Mutating a minibinder against a DUF1573 domain-containing protein

The target is a DUF1573 domain-containing protein from Bacteroidota, possibly just one domain of it.

Target sequence: MKKILFIALSLTVLFACDNKQKEGHKDENELAEELRPTADKFPVMKFDRSVVDFGKITEGDTVFHTFKFTNTGNIPLVLSAVNASCGCTTPEWTNEPVEPGKSGYIKVKFNSKYKEGKLQKTVTAYANTLPPDNTVSFKVEVLKKPVQ

Starting minibinder: SAEETYKEFLKLLKKLKTPEQYQTVAYQMLMVMKGVKTPVAKEVKKLLRKFAKAKTVEEKREVLIEIAKVLKEKSPDNLLFFKDMLAAYVKSQ

The site combines a target helix, bearing acidic Asp27 and Glu28 beside hydrophobic Leu31 and Leu35, with neighbouring loops and strands. The binder meets it mainly through helices 2, 3 and 5. All structures and binding effects here are computed predictions, not measurements.

1. With p.Met31Lys in helix 2 and p.Lys45Thr in helix 3, predicted binding is weaker than at the start. The binder's Met31 lies against target Ala32 and Leu130, and its Lys45 forms a salt bridge with target Glu28. The candidate has no reliable pose; either charging a hydrophobic contact or removing the bridge could be responsible.

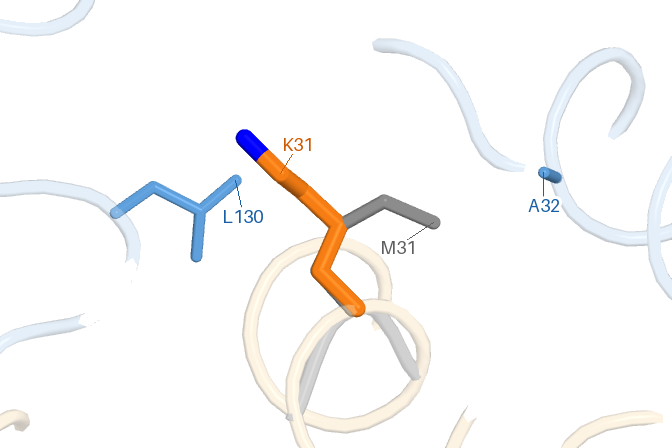
The p.Met31Lys mutation overlaid on the earlier pose, with the old side chain gray, the new one orange, and target Ala32 and Leu130 blue. These views use one predicted model apiece and draw its polar contacts as dashes; a bond that most other predictions lack is treated as absent in the text.

2. Combining p.Glu20Gln in helix 2 with p.Arg49Met in helix 3 gives a poorer predicted binder. Binder Glu20 hydrogen-bonds to the backbone of target Thr38 and Ala39, while Arg49 pairs with target Asp27. Both mutations remove a charge, and the candidate cannot be placed with confidence.

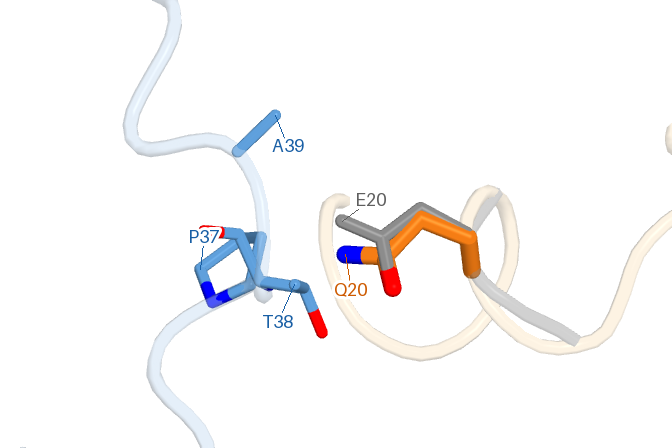
The p.Glu20Gln mutation overlaid on the earlier pose, near target Pro37, Thr38 and Ala39.

3. The helix 5 mutation p.Asp84Tyr scores about level with the starting design, which stays the running best. The aspartate grazes target Ser80, and in a shifted pose the tyrosine only brushes target Pro97, so the ring finds little to grip.

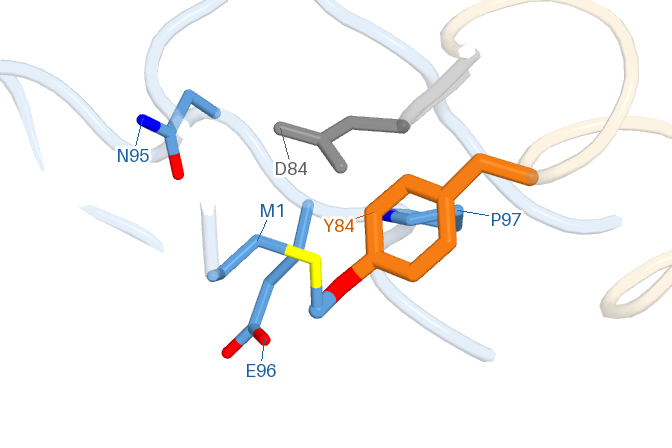
The p.Asp84Tyr mutation with target Asn95, Glu96 and Pro97.

4. Together, p.Gln28Met in helix 2 and p.Phe81Tyr in helix 5 rank higher and are carried forward. Binder residue 28 keeps target Phe42 and trades Leu130 for Asn128; residue 81 keeps target Tyr126 but loses Pro132. Methionine may suit the aromatic neighbour better than an amide does, though the contacts do not clearly explain the gain.

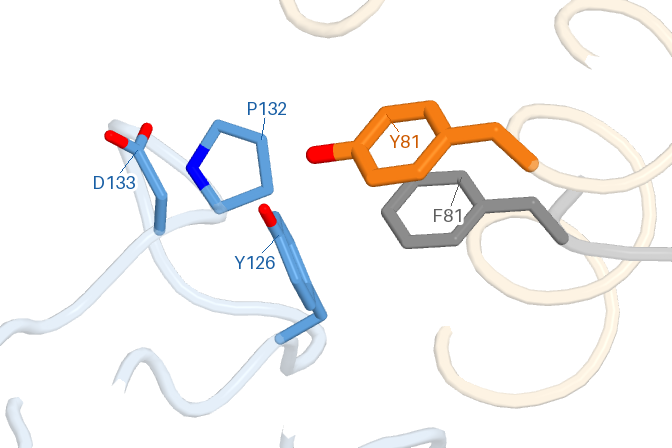
The p.Phe81Tyr mutation with target Tyr126, Pro132 and Asp133.

5. A candidate carrying p.Ala26Asn in helix 2 and p.Tyr81Lys is predicted to bind worse than the running best. Binder Ala26 only skims target Leu35, whereas Tyr81 rests on target Tyr126. No dependable pose emerges, perhaps because lysine cannot reproduce the ring's packing.

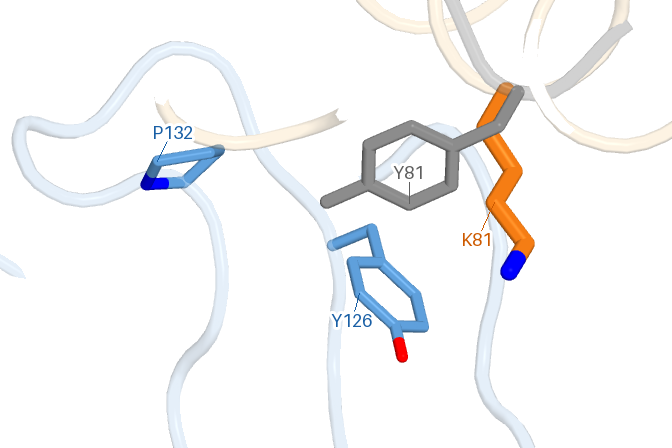
The p.Tyr81Lys mutation overlaid on the earlier pose, near target Tyr126 and Pro132.

6. On its own, p.Ser92Leu in helix 5 ranks lower. The serine hardly reaches target Ile75 and Pro76, while leucine lies against both and Pro100 too. This looks like a good hydrophobic match, so the contacts leave the decline unexplained.

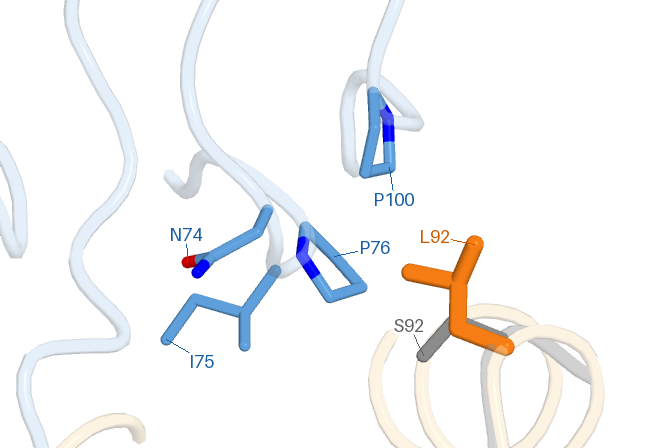
The p.Ser92Leu mutation with target Ile75, Pro76 and Pro100, the old binder overlaid on the new pose.

7. With p.Lys34Met, in the loop after helix 2, predicted binding is stronger, giving a new running best. Methionine keeps the lysine's packing against target Glu28 but gives up its hydrogen bond to target Asn29. Elsewhere, binder Met28 gains target Val78 and binder Ala52 loses target Glu34. The benefit may come from how the wider interface settles.

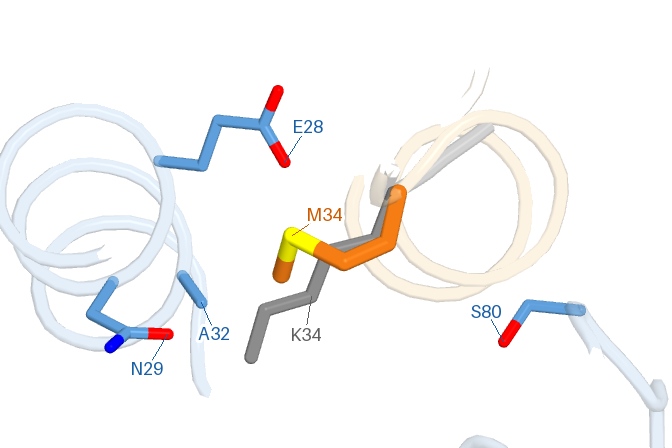
The p.Lys34Met mutation with target Glu28 and Asn29, the old binder overlaid on the new pose.

8. The helix 2 pair p.Met28Asn and p.Leu30Gln scores far below the running best. Binder Met28 by now covers target Pro76, Val78 and Asn128; asparagine keeps only Asn128, adding a hydrogen bond. Glutamine retains the leucine's contacts with target Leu31, Ala32 and Leu35 and bonds to the backbone of target Glu28. The new bonds probably cannot repay putting amides against hydrophobic surfaces.

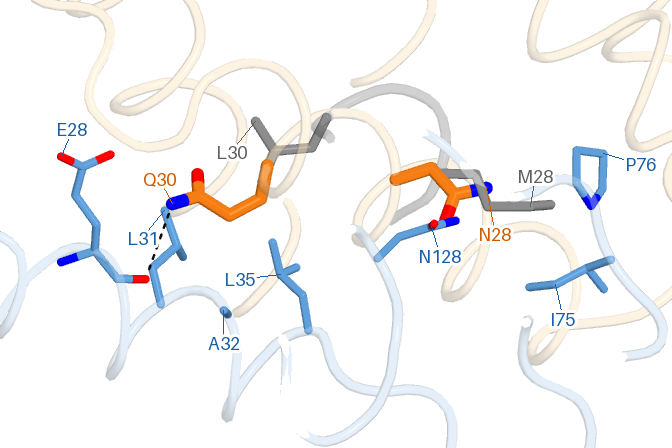
The p.Leu30Gln and p.Met28Asn mutations with target Glu28, Leu31, Leu35, Pro76 and Asn128.

9. Pairing p.Ala52Ser in helix 3 with p.Tyr89Gln in helix 5 yields a poorer predicted binder. Where alanine makes only glancing contact, serine hydrogen-bonds to target Glu34 and touches Leu35. Residue 89, however, leaves target Ile75 and Pro76 for Asn128, the pose shifts, and binder Met28 loses target Pro76 and Val78. Lost hydrophobic coverage is a plausible cause.

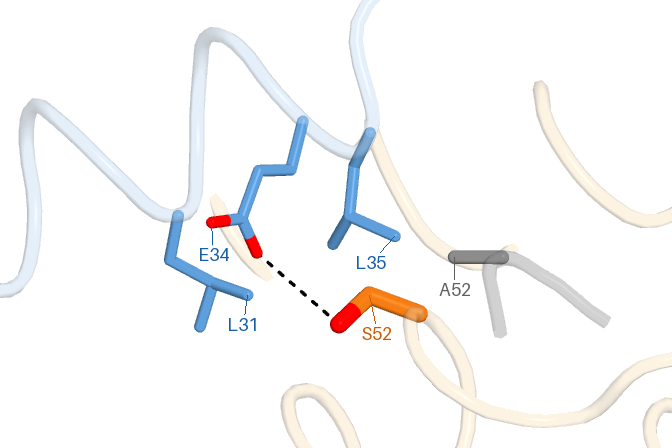
The p.Ala52Ser mutation with target Leu31, Glu34 and Leu35.

10. With p.Leu48Tyr in helix 3 and p.Asp84Gln, predicted binding is much weaker. Tyrosine presses on target Leu31 and Leu35, which the leucine scarcely reaches, while residue 84 leaves target Pro97 and just grazes Ser80. The pose shifts and helix 2 loses contacts, so the ring may be too bulky here.

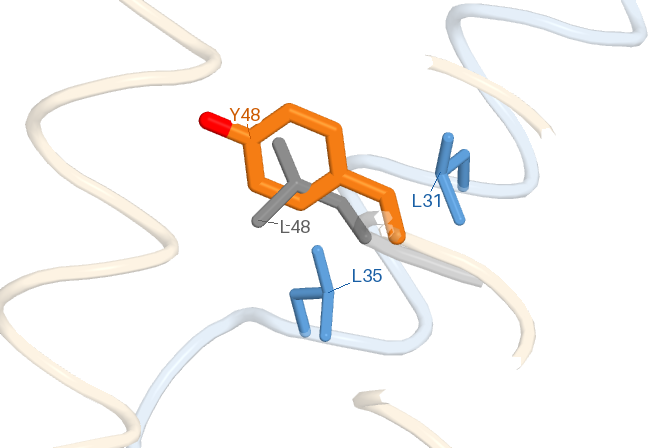
The p.Leu48Tyr mutation with target Leu31 and Leu35, the old binder overlaid on the new pose.

11. The combination of p.Leu48Gln and p.Tyr89His ranks lower. The binder adopts a different pose: residue 48 moves from the edge of target Leu31 and Leu35 to brush Phe15, and residue 89 abandons target Ile75 and Pro76 to skim Asp133. These more polar side chains may hold the earlier arrangement less well.

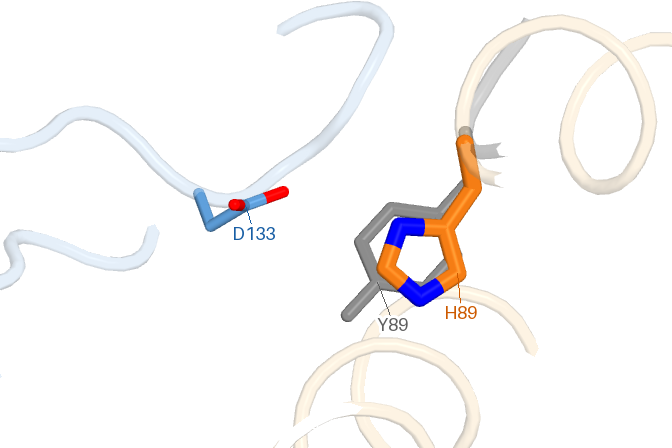
The p.Tyr89His mutation with target Asp133, the old binder overlaid on the new pose.

12. Introducing p.Met28Gly and p.Arg49Tyr gives a candidate predicted to bind far worse, with no trustworthy pose. Glycine removes the side chain covering target Pro76 and Val78 and tends to destabilize helices, while tyrosine cannot replace the salt bridge to target Asp27. Either could matter.

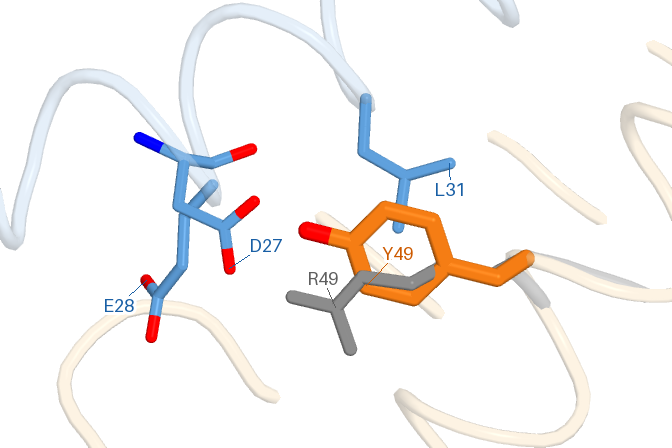
The p.Arg49Tyr mutation overlaid on the earlier pose, near target Asp27, Glu28 and Leu31.

13. The reversion p.Met34Lys, together with p.Tyr81Lys, scores below the running best. Binder Lys34 recovers its bond to target Asn29, but Lys81 finds no lasting partner, whereas the tyrosine spans target Val78, Asn95, Glu96 and Pro97. The pose shifts. Since the reversion undoes an earlier gain, the lost ring need not be the whole explanation.

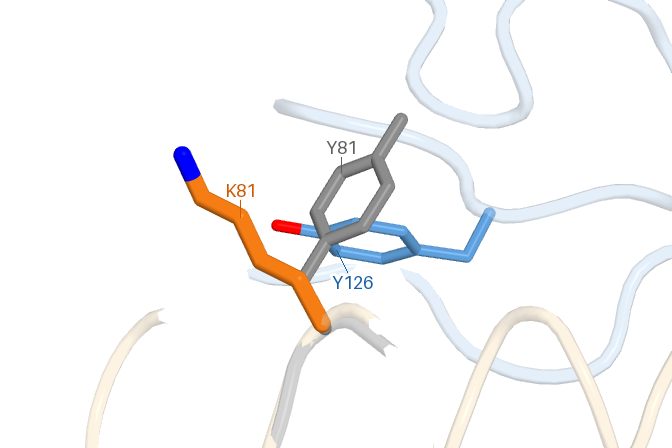
The p.Tyr81Lys mutation with target Tyr126, the old binder overlaid on the new pose.

14. With p.Asp84Lys and p.Ala88Leu, both in helix 5, predicted binding is much stronger, and both are carried forward. Lysine keeps the aspartate's contact with target Pro97 and adds a salt bridge to Glu96. Leucine keeps the alanine's contacts with target Pro76 and Glu99 and also reaches Pro97. Complementary charge and fuller proline coverage may both contribute.

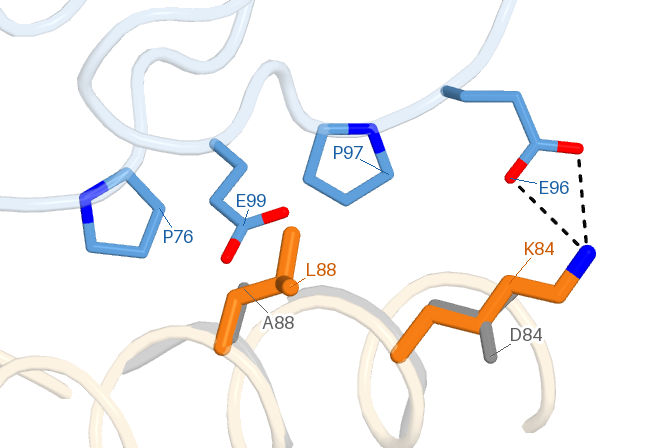
The p.Ala88Leu and p.Asp84Lys mutations with target Pro76, Glu96, Pro97 and Glu99.

15. Adding p.Val32Lys in helix 2 with the reversion p.Lys84Asp makes a poorer predicted binder. Binder Lys32 keeps the valine's contact with target Val78 and gains a hydrogen bond to Asn95. Binder Asp84 loses the bridge to target Glu96 and hardly meets Pro97. This fits a preference for positive charge at 84, although Lys32 may carry its own cost.

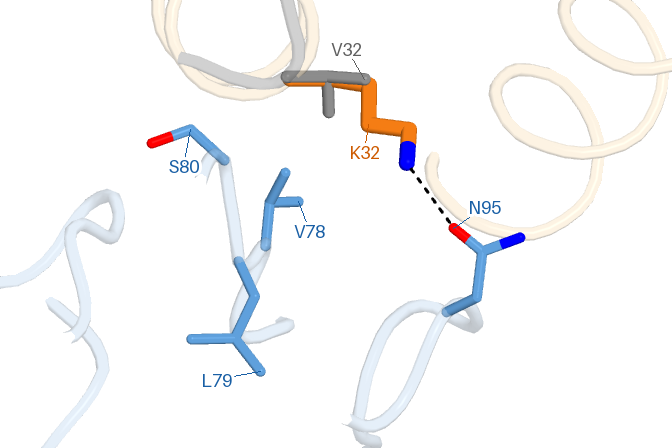
The p.Val32Lys mutation with target Val78, Ser80 and Asn95.

16. A candidate with p.Leu48Tyr and p.Leu88Val ranks far lower. Tyrosine again leans on target Leu31 and Leu35, while the shorter valine keeps target Pro76 and Glu99 but misses Pro97. Binder Gly35 also loses its backbone hydrogen bond to target Glu28. Both candidates with Tyr48 fall steeply, which casts suspicion on it, though neither tests it alone.

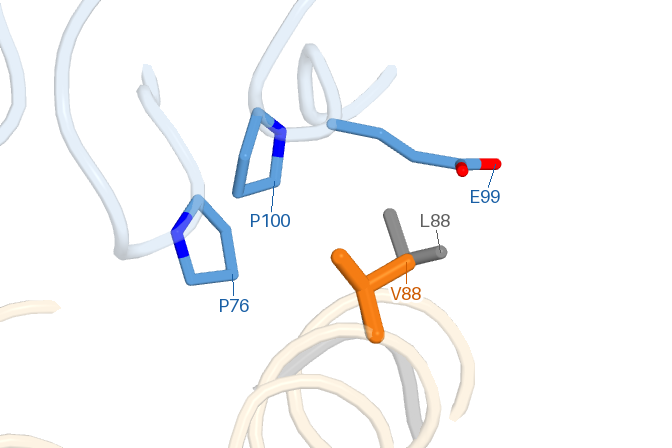
The p.Leu88Val mutation with target Pro76, Glu99 and Pro100, the old binder overlaid on the new pose.

The best design overall is candidate 14, carrying p.Gln28Met, p.Lys34Met, p.Phe81Tyr, p.Asp84Lys and p.Ala88Leu. It ranks far above the start, with a confidently modelled interface.

Final sequence: SAEETYKEFLKLLKKLKTPEQYQTVAYMMLMVMMGVKTPVAKEVKKLLRKFAKAKTVEEKREVLIEIAKVLKEKSPDNLLYFKKMLALYVKSQ

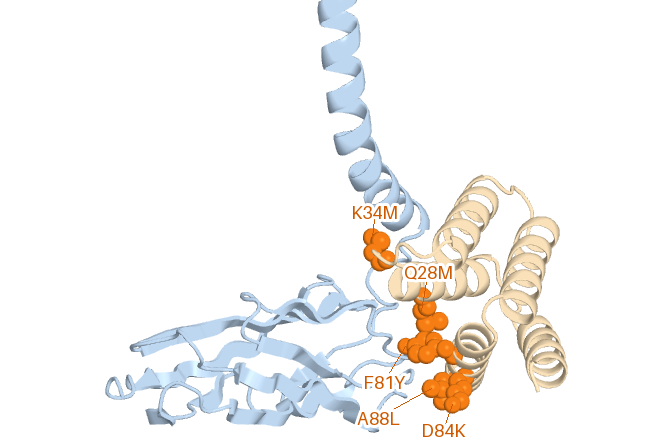
The final complex, with the target pale blue, the binder pale orange, and side chains that differ from the start as orange spheres.

Against this target, the predictions favor hydrophobic coverage flanked by positive charge. On the target's helix, that means binder Tyr27, Leu30 and Phe51 around Leu35, Met34 against Glu28, and binder Lys45 and Arg49 pairing with Glu28 and Asp27. Over the target's loop residues Ile75, Pro76, Val78 and Pro97, they favor nonpolar or aromatic side chains: binder Met28, Val32, Tyr81, Met85, Leu88 and Tyr89. Binder Lys84 and Lys91 complement target Glu96 and Glu99.

The predictions disfavor leucine at binder position 92 and, less certainly because these mutations come in pairs, tyrosine at 48, lysine at 81, asparagine or glycine at 28, loss of the tyrosine at 89, and removal of the salt bridges. Extra hydrogen bonds or closer packing do not by themselves ensure better predicted binding.